Engineer: The site on this 7,8-dihydroneopterin aldolase from Hyphomicrobiales combines a strand bearing aromatic side chains with a helix bearing charged ones. A binder has to replace the water on both without stranding polar groups.

The target sequence: MSIETDDVIILKGLAFYGYHGVMPEEGKVGCRFSVDVTCGLDLRAAAKSDDVDETISYEFIFNIVRDAFGEHRFKLLEALAQHIVDRLFEAHEEIDWVQIRVAKPEAPIPVVTGEFAVKLTRQRPDG

The starting 77-residue minibinder: DEELREILDLFVEFAEERDFEIIERGENSAEALRRDGEDLYYIWAGRYGVFSAMYGKNEEEAERILEELFEVLRERR

Backbone model:
């Protein structure tokens, strides 16, 4: 429904090593990735009751992200990020929207400093 | 498939050599924990990713564990 609050659950700074990338050597050598996930959902009931059953454990969210990150190799950060979002929506009907950032600081494009990242925001699909 | 099995075998060897307790060795991933007093270290490996985390104060050890695990697994690939 419409968001009546700005409540979120945040998992920030998830540091992975992985083998995603377009170049074949990326699938063999691997590199570091950083993942941030923000899940929008109504937390007001849990905040009043102190009842773990009225929220989503951040450990459950982490397990979905971790498994989704490692289960399939993607060439594009966009595809990896979308895959993680899809798994989160599948696992947790309570989530209204997800924002995810996937960063790859060792991308093959020369830069002076910084990292290359994608950031997706997705509302739960009606289908 | 054989490559994944080798990755997970190396993970278990790494974990046991460094006093981690194997929590699970599944078909597609493995995970382990190590407790040093108040510090708790978690490691995980799957086919295309490696992760670690900690509860406690020793962030340098947590980072070192992750880097070492990745190096060991990378050498096999």
């Amino acid at each position: 429904m419409s968001i009546e609050t700005d409540d979120v659950i945040i998992l920030k700074g998830l540091a992975f090593y992985g083998y995603h990338g377009v170049m074949p050597e990326e699938g063999k050598v691997g590199c570091r990735f950083s993942v941030d996930v923000t899940c929008g959902l109504d937390l007001r009931a849990a905040a009043k009751s102190d009842d773990v059953d009225e929220t989503i454990s951040y450990e459950f969210i982490f397990n979905i992200v971790r498994d989704a990150f490692g289960e399939h190799r993607f060439k594009l950060l966009e595809a990896l990020a979308q895959h993680i979002v899809d798994r989160l929506f599948e696992a947790h009907e309570e989530i209204d929207w997800v924002q995810i950032r996937v960063a790859k600081p060792e991308a093959p494009i020369p830069v002076v400093t910084g990292e290359f990242a994608v950031k997706l925001t997705r509302q739960r699909p009606d289908g | 498939d054989e490559e994944l099995r080798e990755i997970l075998d190396l993970f278990v060897e790494f974990a046991e050599e460094r006093d981690f307790e194997i929590i699970e060795r599944g078909e597609n991933s493995a995970e382990a924990l190590r407790r040093d007093g108040e510090d708790l270290y978690y490691i995980w490996a799957g086919r295309y990713g490696v992760f670690s985390a900690m509860y406690g104060k020793n962030e340098e050890e947590a980072e070192r564990i992750l880097e070492e695990l990745f190096e060991v697994l990378r050498e096999r690939r």

Analyst: All structures and outcomes here are model predictions, not experimental results. Each trial is compared with the reference, meaning the best design so far, and every edit is in the binder.

Engineer: Would p.Tyr48Asp strengthen how the binder grips the target?

Analyst: Tyr48, in a loop, makes backbone hydrogen bonds with target Tyr19 and Gly70 and lies against Gly70 through Arg73. No, the predicted grip weakens greatly. No reliable pose emerges, perhaps because a short carboxylate cannot cover the surface that the ring did.

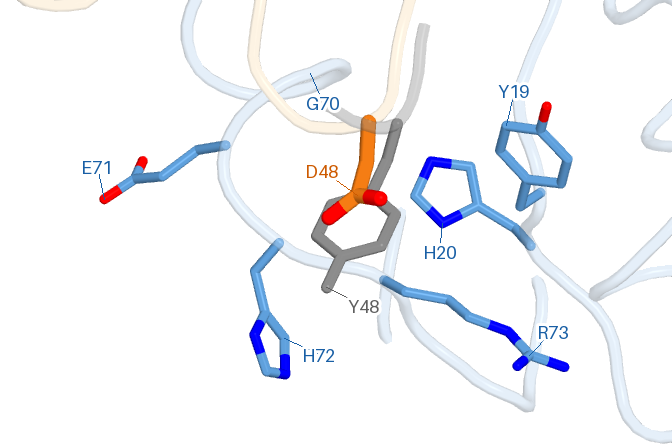
Here p.Tyr48Asp appears with the old side chain gray, the new one orange, and target Tyr19 and Gly70 through Arg73 blue. The close-ups each come from a single predicted structure, whose polar contacts are dashed; the text counts only contacts that most of the models share.

Engineer: Does the p.Tyr48Gln variant lose affinity?

Analyst: This replaces the same ring along target Gly70 through Arg73. Yes, predicted affinity is lost, and the binder's placement is uncertain. Glutamine is neutral, which suggests that losing the ring matters even without added charge.

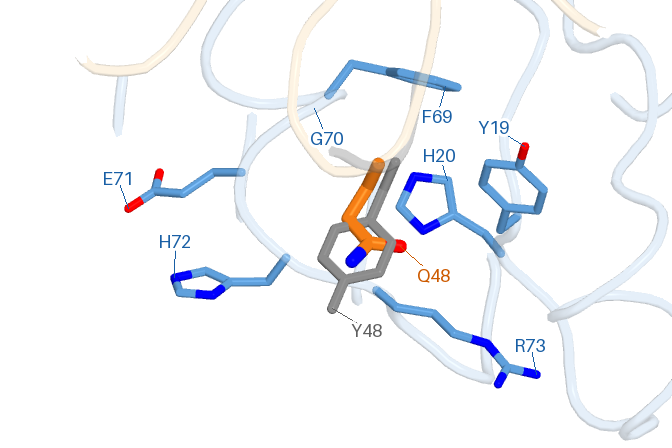
The p.Tyr48Gln edit is shown with target Tyr19 and Phe69 through Arg73.

Engineer: Rate p.Phe51Ala: helps, hurts, or neutral?

Analyst: Phe51, on strand 4, contacts target Leu14, Ala15, Phe16 and Phe62. The edit helps predicted binding and joins the reference. Ala51 touches only Phe16, but binder Val50 now rests against target Tyr17, and binder Leu66 against target Ala15 and Phe16. Removing bulk may let these neighbours settle closer.

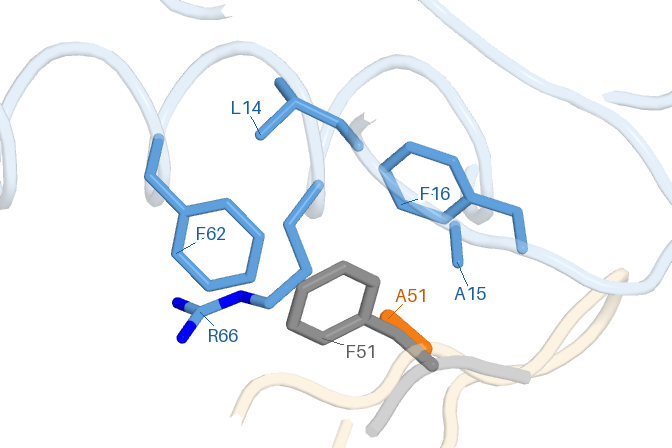
Target Leu14, Ala15, Phe16 and Phe62 accompany p.Phe51Ala.

Engineer: Determine whether binding rises after p.Phe70Met.

Analyst: Phe70, on helix 2, covers target Tyr17, Gly18, Tyr19 and Gly30. No, computed binding falls. Methionine keeps just the tyrosines, and the packing recently gained by binder Val50 and Leu66 disappears. Binder Glu67 gains a salt bridge to target Arg32, and binder Arg74 a hydrogen bond to target Tyr17, but these apparently cannot replace a broad, rigid ring.

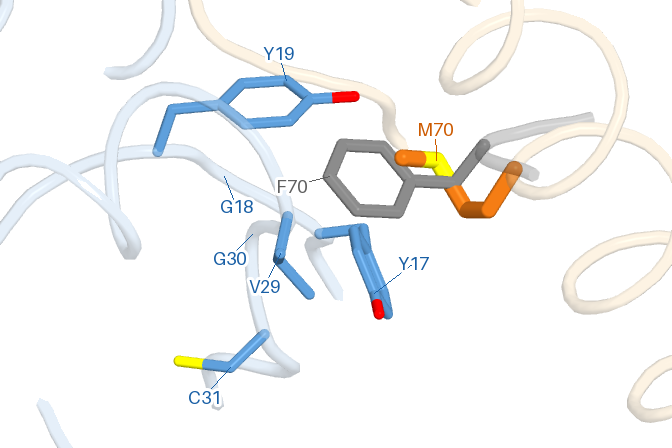
The p.Phe70Met edit appears beside target Tyr17, Gly18, Tyr19 and Gly30.

Engineer: I only have budget for variants that improve binding. Does p.Arg74Val qualify?

Analyst: Arg74, on helix 2, leans on target Val29 and hydrogen-bonds to its backbone. The edit doesn't qualify; predicted binding drops steeply. There is no dependable pose, plausibly because valine has neither the reach nor a side-chain hydrogen-bond donor.

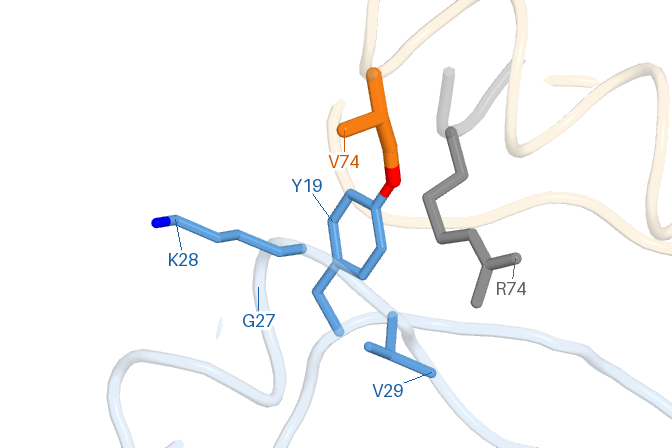
Target Tyr19 and Gly27 through Val29 are drawn with p.Arg74Val.

Engineer: Would p.Glu67Ile strengthen the grip?

Analyst: In the reference, Glu67 on helix 2 rests against target Tyr17. No, the modelled grip weakens. Isoleucine retains that contact, but binder Tyr48 loses its backbone bond to target Tyr19. The branched side chain may shift how the binder sits.

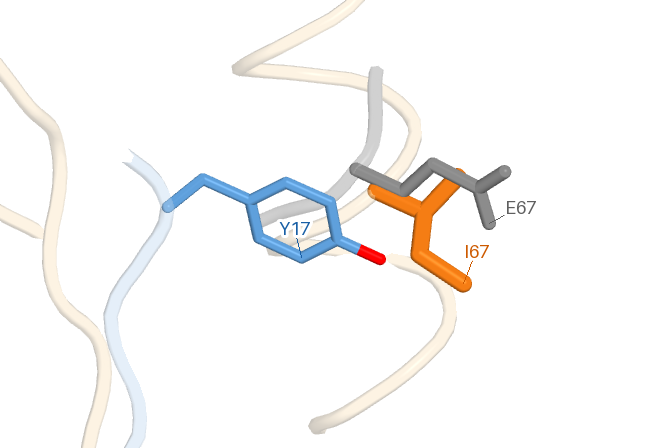
The p.Glu67Ile edit is shown beside target Tyr17.

Engineer: With Ala51 in the reference, does p.Tyr48Asp lose affinity?

Analyst: Tyr48 still bonds through its backbone to target Tyr19 and Gly70 and lies along Gly70 through Arg73. Yes, much of the predicted affinity is lost, and the model cannot place the binder reliably. The change on strand 4 apparently leaves the need for this ring intact.

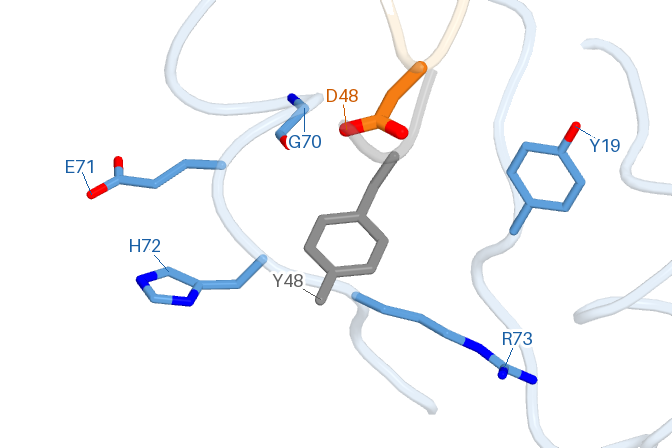
Target Tyr19 and Gly70 through Arg73 frame p.Tyr48Asp.

Engineer: How does p.Ser52Tyr rate: helpful, harmful, or neutral?

Analyst: Ser52, on strand 4, only grazes target Ala15. The edit is predicted to help and is carried forward. Tyr52 makes a backbone hydrogen bond with Ala15 and nestles against Ala15 and Phe16. Binder Ala51 gains contact with target Arg66, and binder Arg74 a hydrogen bond to target Tyr17, although binder Val50 and Leu66 give up their added packing. The ring probably steadies the pairing of the strands.

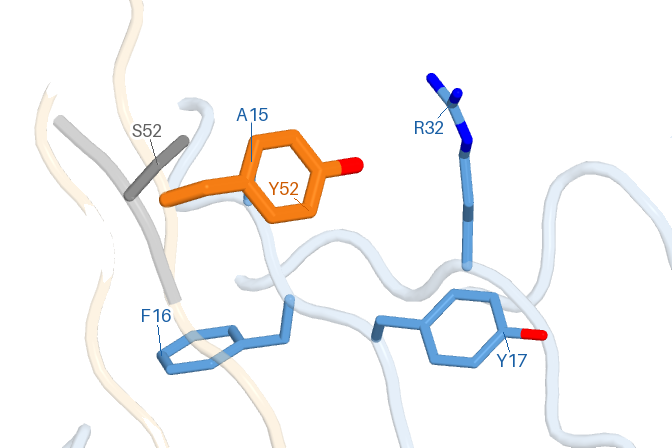
The p.Ser52Tyr edit appears with target Ala15, Phe16, Tyr17 and Arg32.

Engineer: Determine whether binding rises after p.Tyr48Asn.

Analyst: The loop tyrosine has kept its backbone bonds and its place along target Gly70 through Arg73. No, expected binding falls sharply, leaving no trustworthy pose. Asparagine resembles aspartate in size but is uncharged, so the shared problem seems to be a small polar group replacing an aromatic surface.

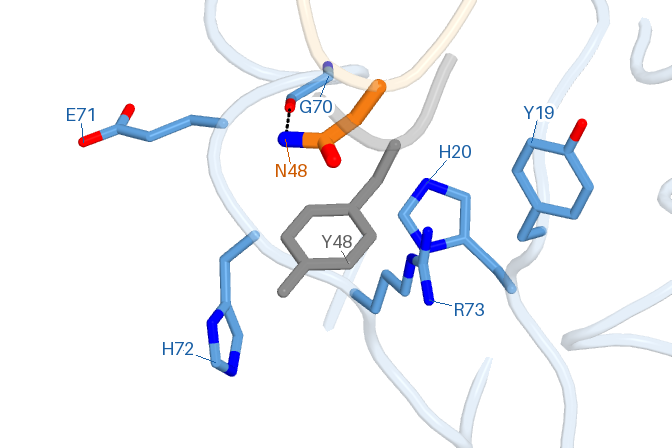
Target Tyr19, His20 and Gly70 through Arg73 accompany p.Tyr48Asn.

Engineer: Does p.Tyr52Ile qualify for a budget limited to better binders?

Analyst: Tyr52 pairs with the backbone of target Ala15 and contacts Ala15 and Phe16. The edit doesn't qualify; computed binding goes far down, and the pose is unresolved. Isoleucine generally suits strands, yet even serine was tolerated here, so branching close to the backbone may crowd this spot.

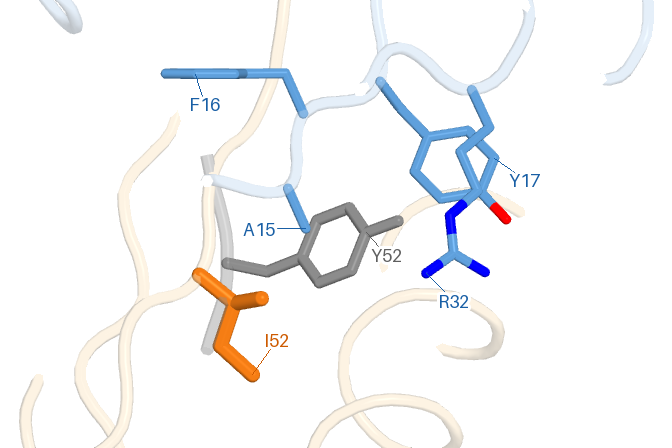
The p.Tyr52Ile edit is drawn with target Ala15, Phe16, Tyr17 and Arg32.

Engineer: Would p.Phe70Pro tighten the binder's hold?

Analyst: In the current reference, Phe70 touches target Tyr17. No, the predicted hold loosens. Proline still meets Tyr17, and binder Leu66 picks up target Arg32. As with methionine, the missing aromatic ring may be the cost, and proline could also distort helix 2.

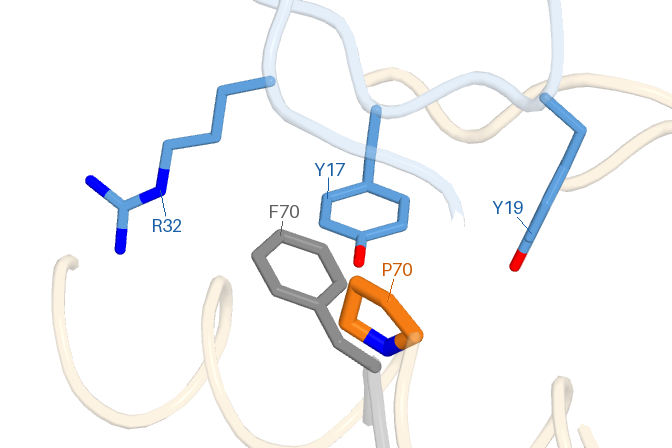
Target Tyr17, Tyr19 and Arg32 are shown with p.Phe70Pro.

Engineer: Does the p.Gly49Ser variant lose affinity?

Analyst: Gly49, on strand 4, lightly brushes target Tyr17 through Tyr19, Phe69 and Gly70. Yes, the predicted loss is large, with no convincing bound arrangement. There is probably too little room between the target's strand and helix for even a small side chain.

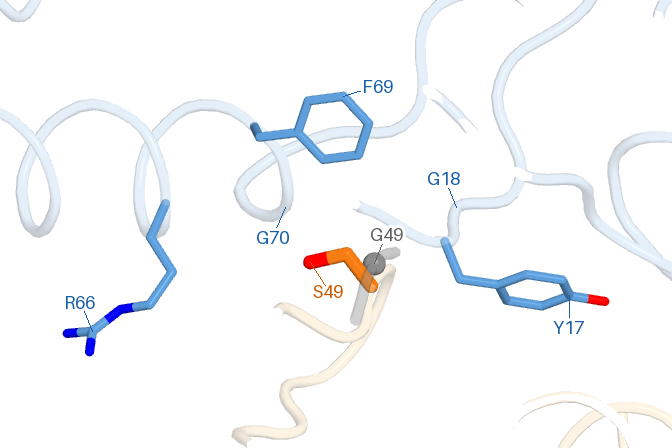
The p.Gly49Ser edit appears among target Tyr17, Gly18, Phe69 and Gly70.

Engineer: Rate p.Glu63Ala: helps, hurts, or neutral?

Analyst: Glu63, on helix 2, forms a salt bridge with target Arg32. The prediction is neutral, so the reference keeps Glu63. Alanine makes no lasting target contact, while binder Tyr52 gains a hydrogen bond to Arg32. That may compensate, or the bridge may contribute little.

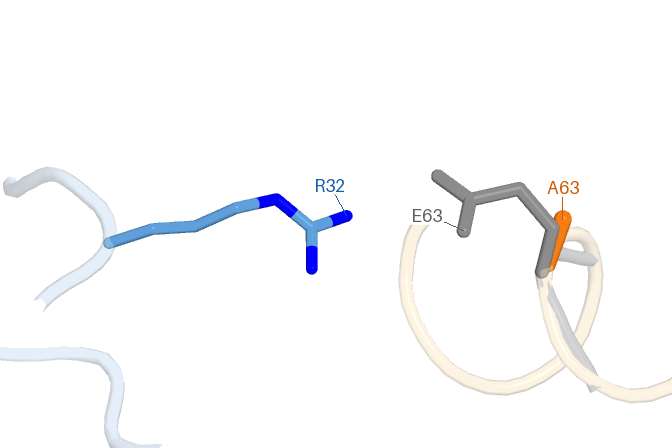
Target Arg32 is drawn beside p.Glu63Ala.

Engineer: Determine whether binding rises after p.Glu31Lys.

Analyst: Glu31, on strand 2, forms a salt bridge with target Arg66. No, modelled binding falls heavily, and no clear pose remains. Reversing the charge likely turns attraction to that arginine into repulsion.

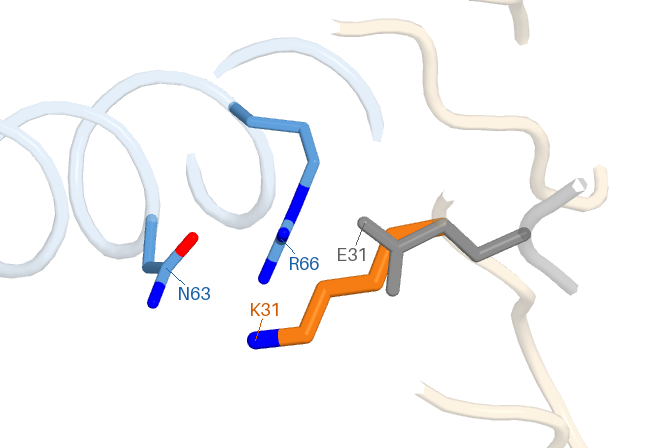
The p.Glu31Lys edit is shown with target Asn63 and Arg66.

Engineer: If I only pay for improved binding, does p.Trp44Glu qualify?

Analyst: Trp44, on strand 3, lies against target Arg66 and Asp67. The edit doesn't qualify; predicted binding plunges and the placement becomes unreliable. Glutamate could in principle pair with Arg66, but it gives up the broad indole surface and may be repelled by Asp67.

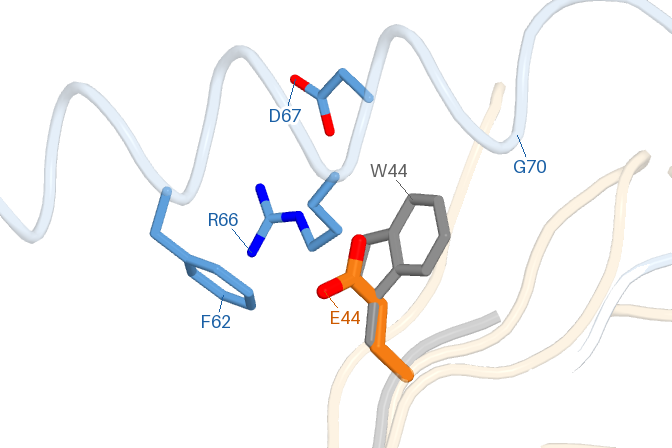
The p.Trp44Glu variant is laid onto the reference's pose, with target Phe62, Arg66, Asp67 and Gly70.

Engineer: Would p.Arg77Lys strengthen the grip?

Analyst: Arg77, at the binder's tail, rests on target Tyr19 and hydrogen-bonds to it. No, the computed grip weakens. Lysine merely skims target Gly27, and binder Arg74 loses its hydrogen bond to target Tyr17. Since the charge is unchanged, arginine's flat guanidinium group is probably what suits Tyr19.

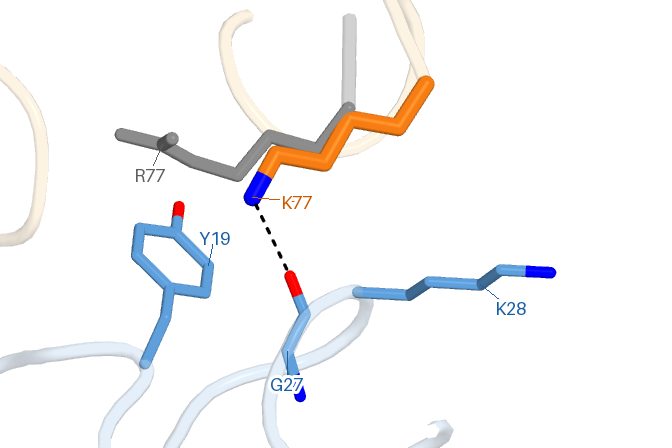
Target Tyr19, Gly27 and Lys28 accompany p.Arg77Lys.

Engineer: Does the p.Gly46Thr variant lose affinity?

Analyst: Gly46, in the loop after strand 3, has only glancing contact with target Gly70. Yes, predicted affinity drops severely, with no credible pose. The turn may need backbone angles that favor glycine, or threonine may collide with the target.

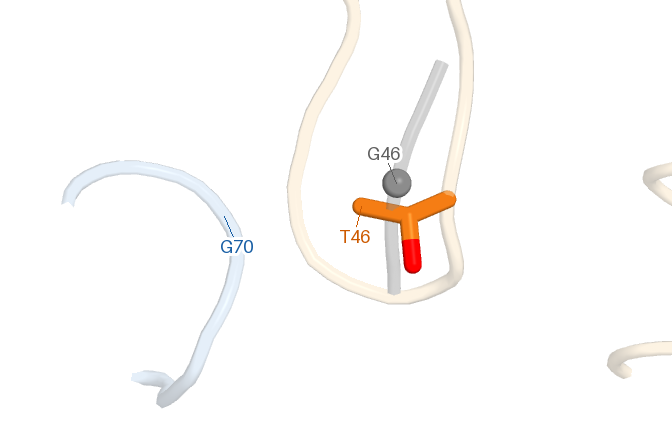
The p.Gly46Thr edit appears next to target Gly70.

Engineer: Rate p.Ala45Val: helps, hurts, or neutral?

Analyst: Ala45, on strand 3, has no persistent contact with the target. The edit helps predicted binding and enters the reference. Valine has none either, so contacts don't explain the gain. Its preference for strands might stabilize the binder's sheet.

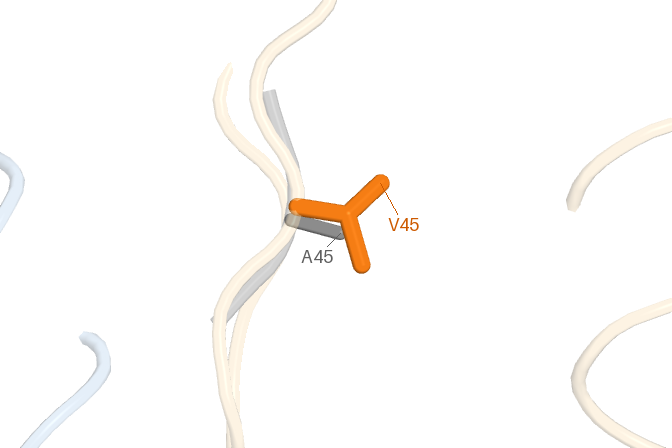
The p.Ala45Val edit is shown with no target residue near enough to draw.

Engineer: Which design is best overall?

Analyst: The one carrying p.Phe51Ala, p.Ser52Tyr and p.Ala45Val. It is predicted to bind far better than the starting design, and its interface is modelled with confidence.

Its sequence: DEELREILDLFVEFAEERDFEIIERGENSAEALRRDGEDLYYIWVGRYGVAYAMYGKNEEEAERILEELFEVLRERR

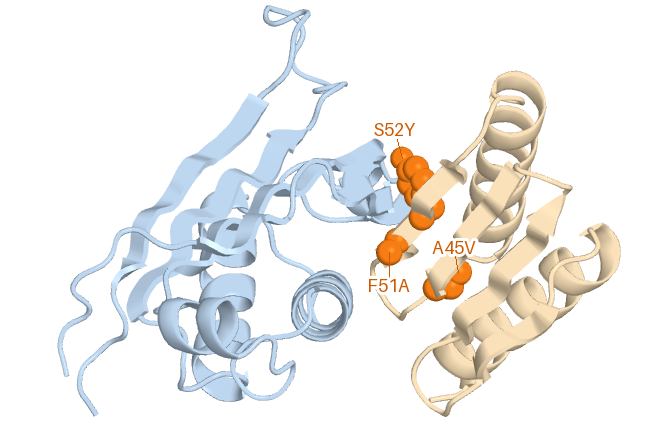
The whole final complex shows the target in pale blue, the binder in pale orange, and side chains that differ from the start as orange spheres.

Engineer: What does this target want from a binder?

Analyst: The predictions favor a strand laid alongside the target's own, with binder Tyr48, Val50 and Tyr52 making backbone bonds to target Tyr19, Tyr17 and Ala15, respectively. Side-chain size matters along this part of the binder: aromatic rings at 48 and 52, glycine at 46 and 49, and a small residue at 51. Valine is preferred to alanine at 45, away from the interface.

Against the target's helix, the predictions favor an acid at binder position 31 and a broad ring at 44, both engaging target Arg66. Binder Tyr42 also meets target Arg66 and Phe62, though no trial tests it. Elsewhere, they favor binder Phe70 against target Tyr17, and binder Arg74 and Arg77 reaching target Val29 and Tyr19. Binder Glu67 fares better than isoleucine and bridges to target Arg32 in the final model, whereas the bridge from binder Glu63 looks dispensable.

The edits to avoid, by these predictions, are polar replacements for the binder's Tyr48, an acid at 44, a positive charge at 31, isoleucine at 52, added bulk at those glycines, and loss of the ring at 70 or of either arginine at 74 and 77.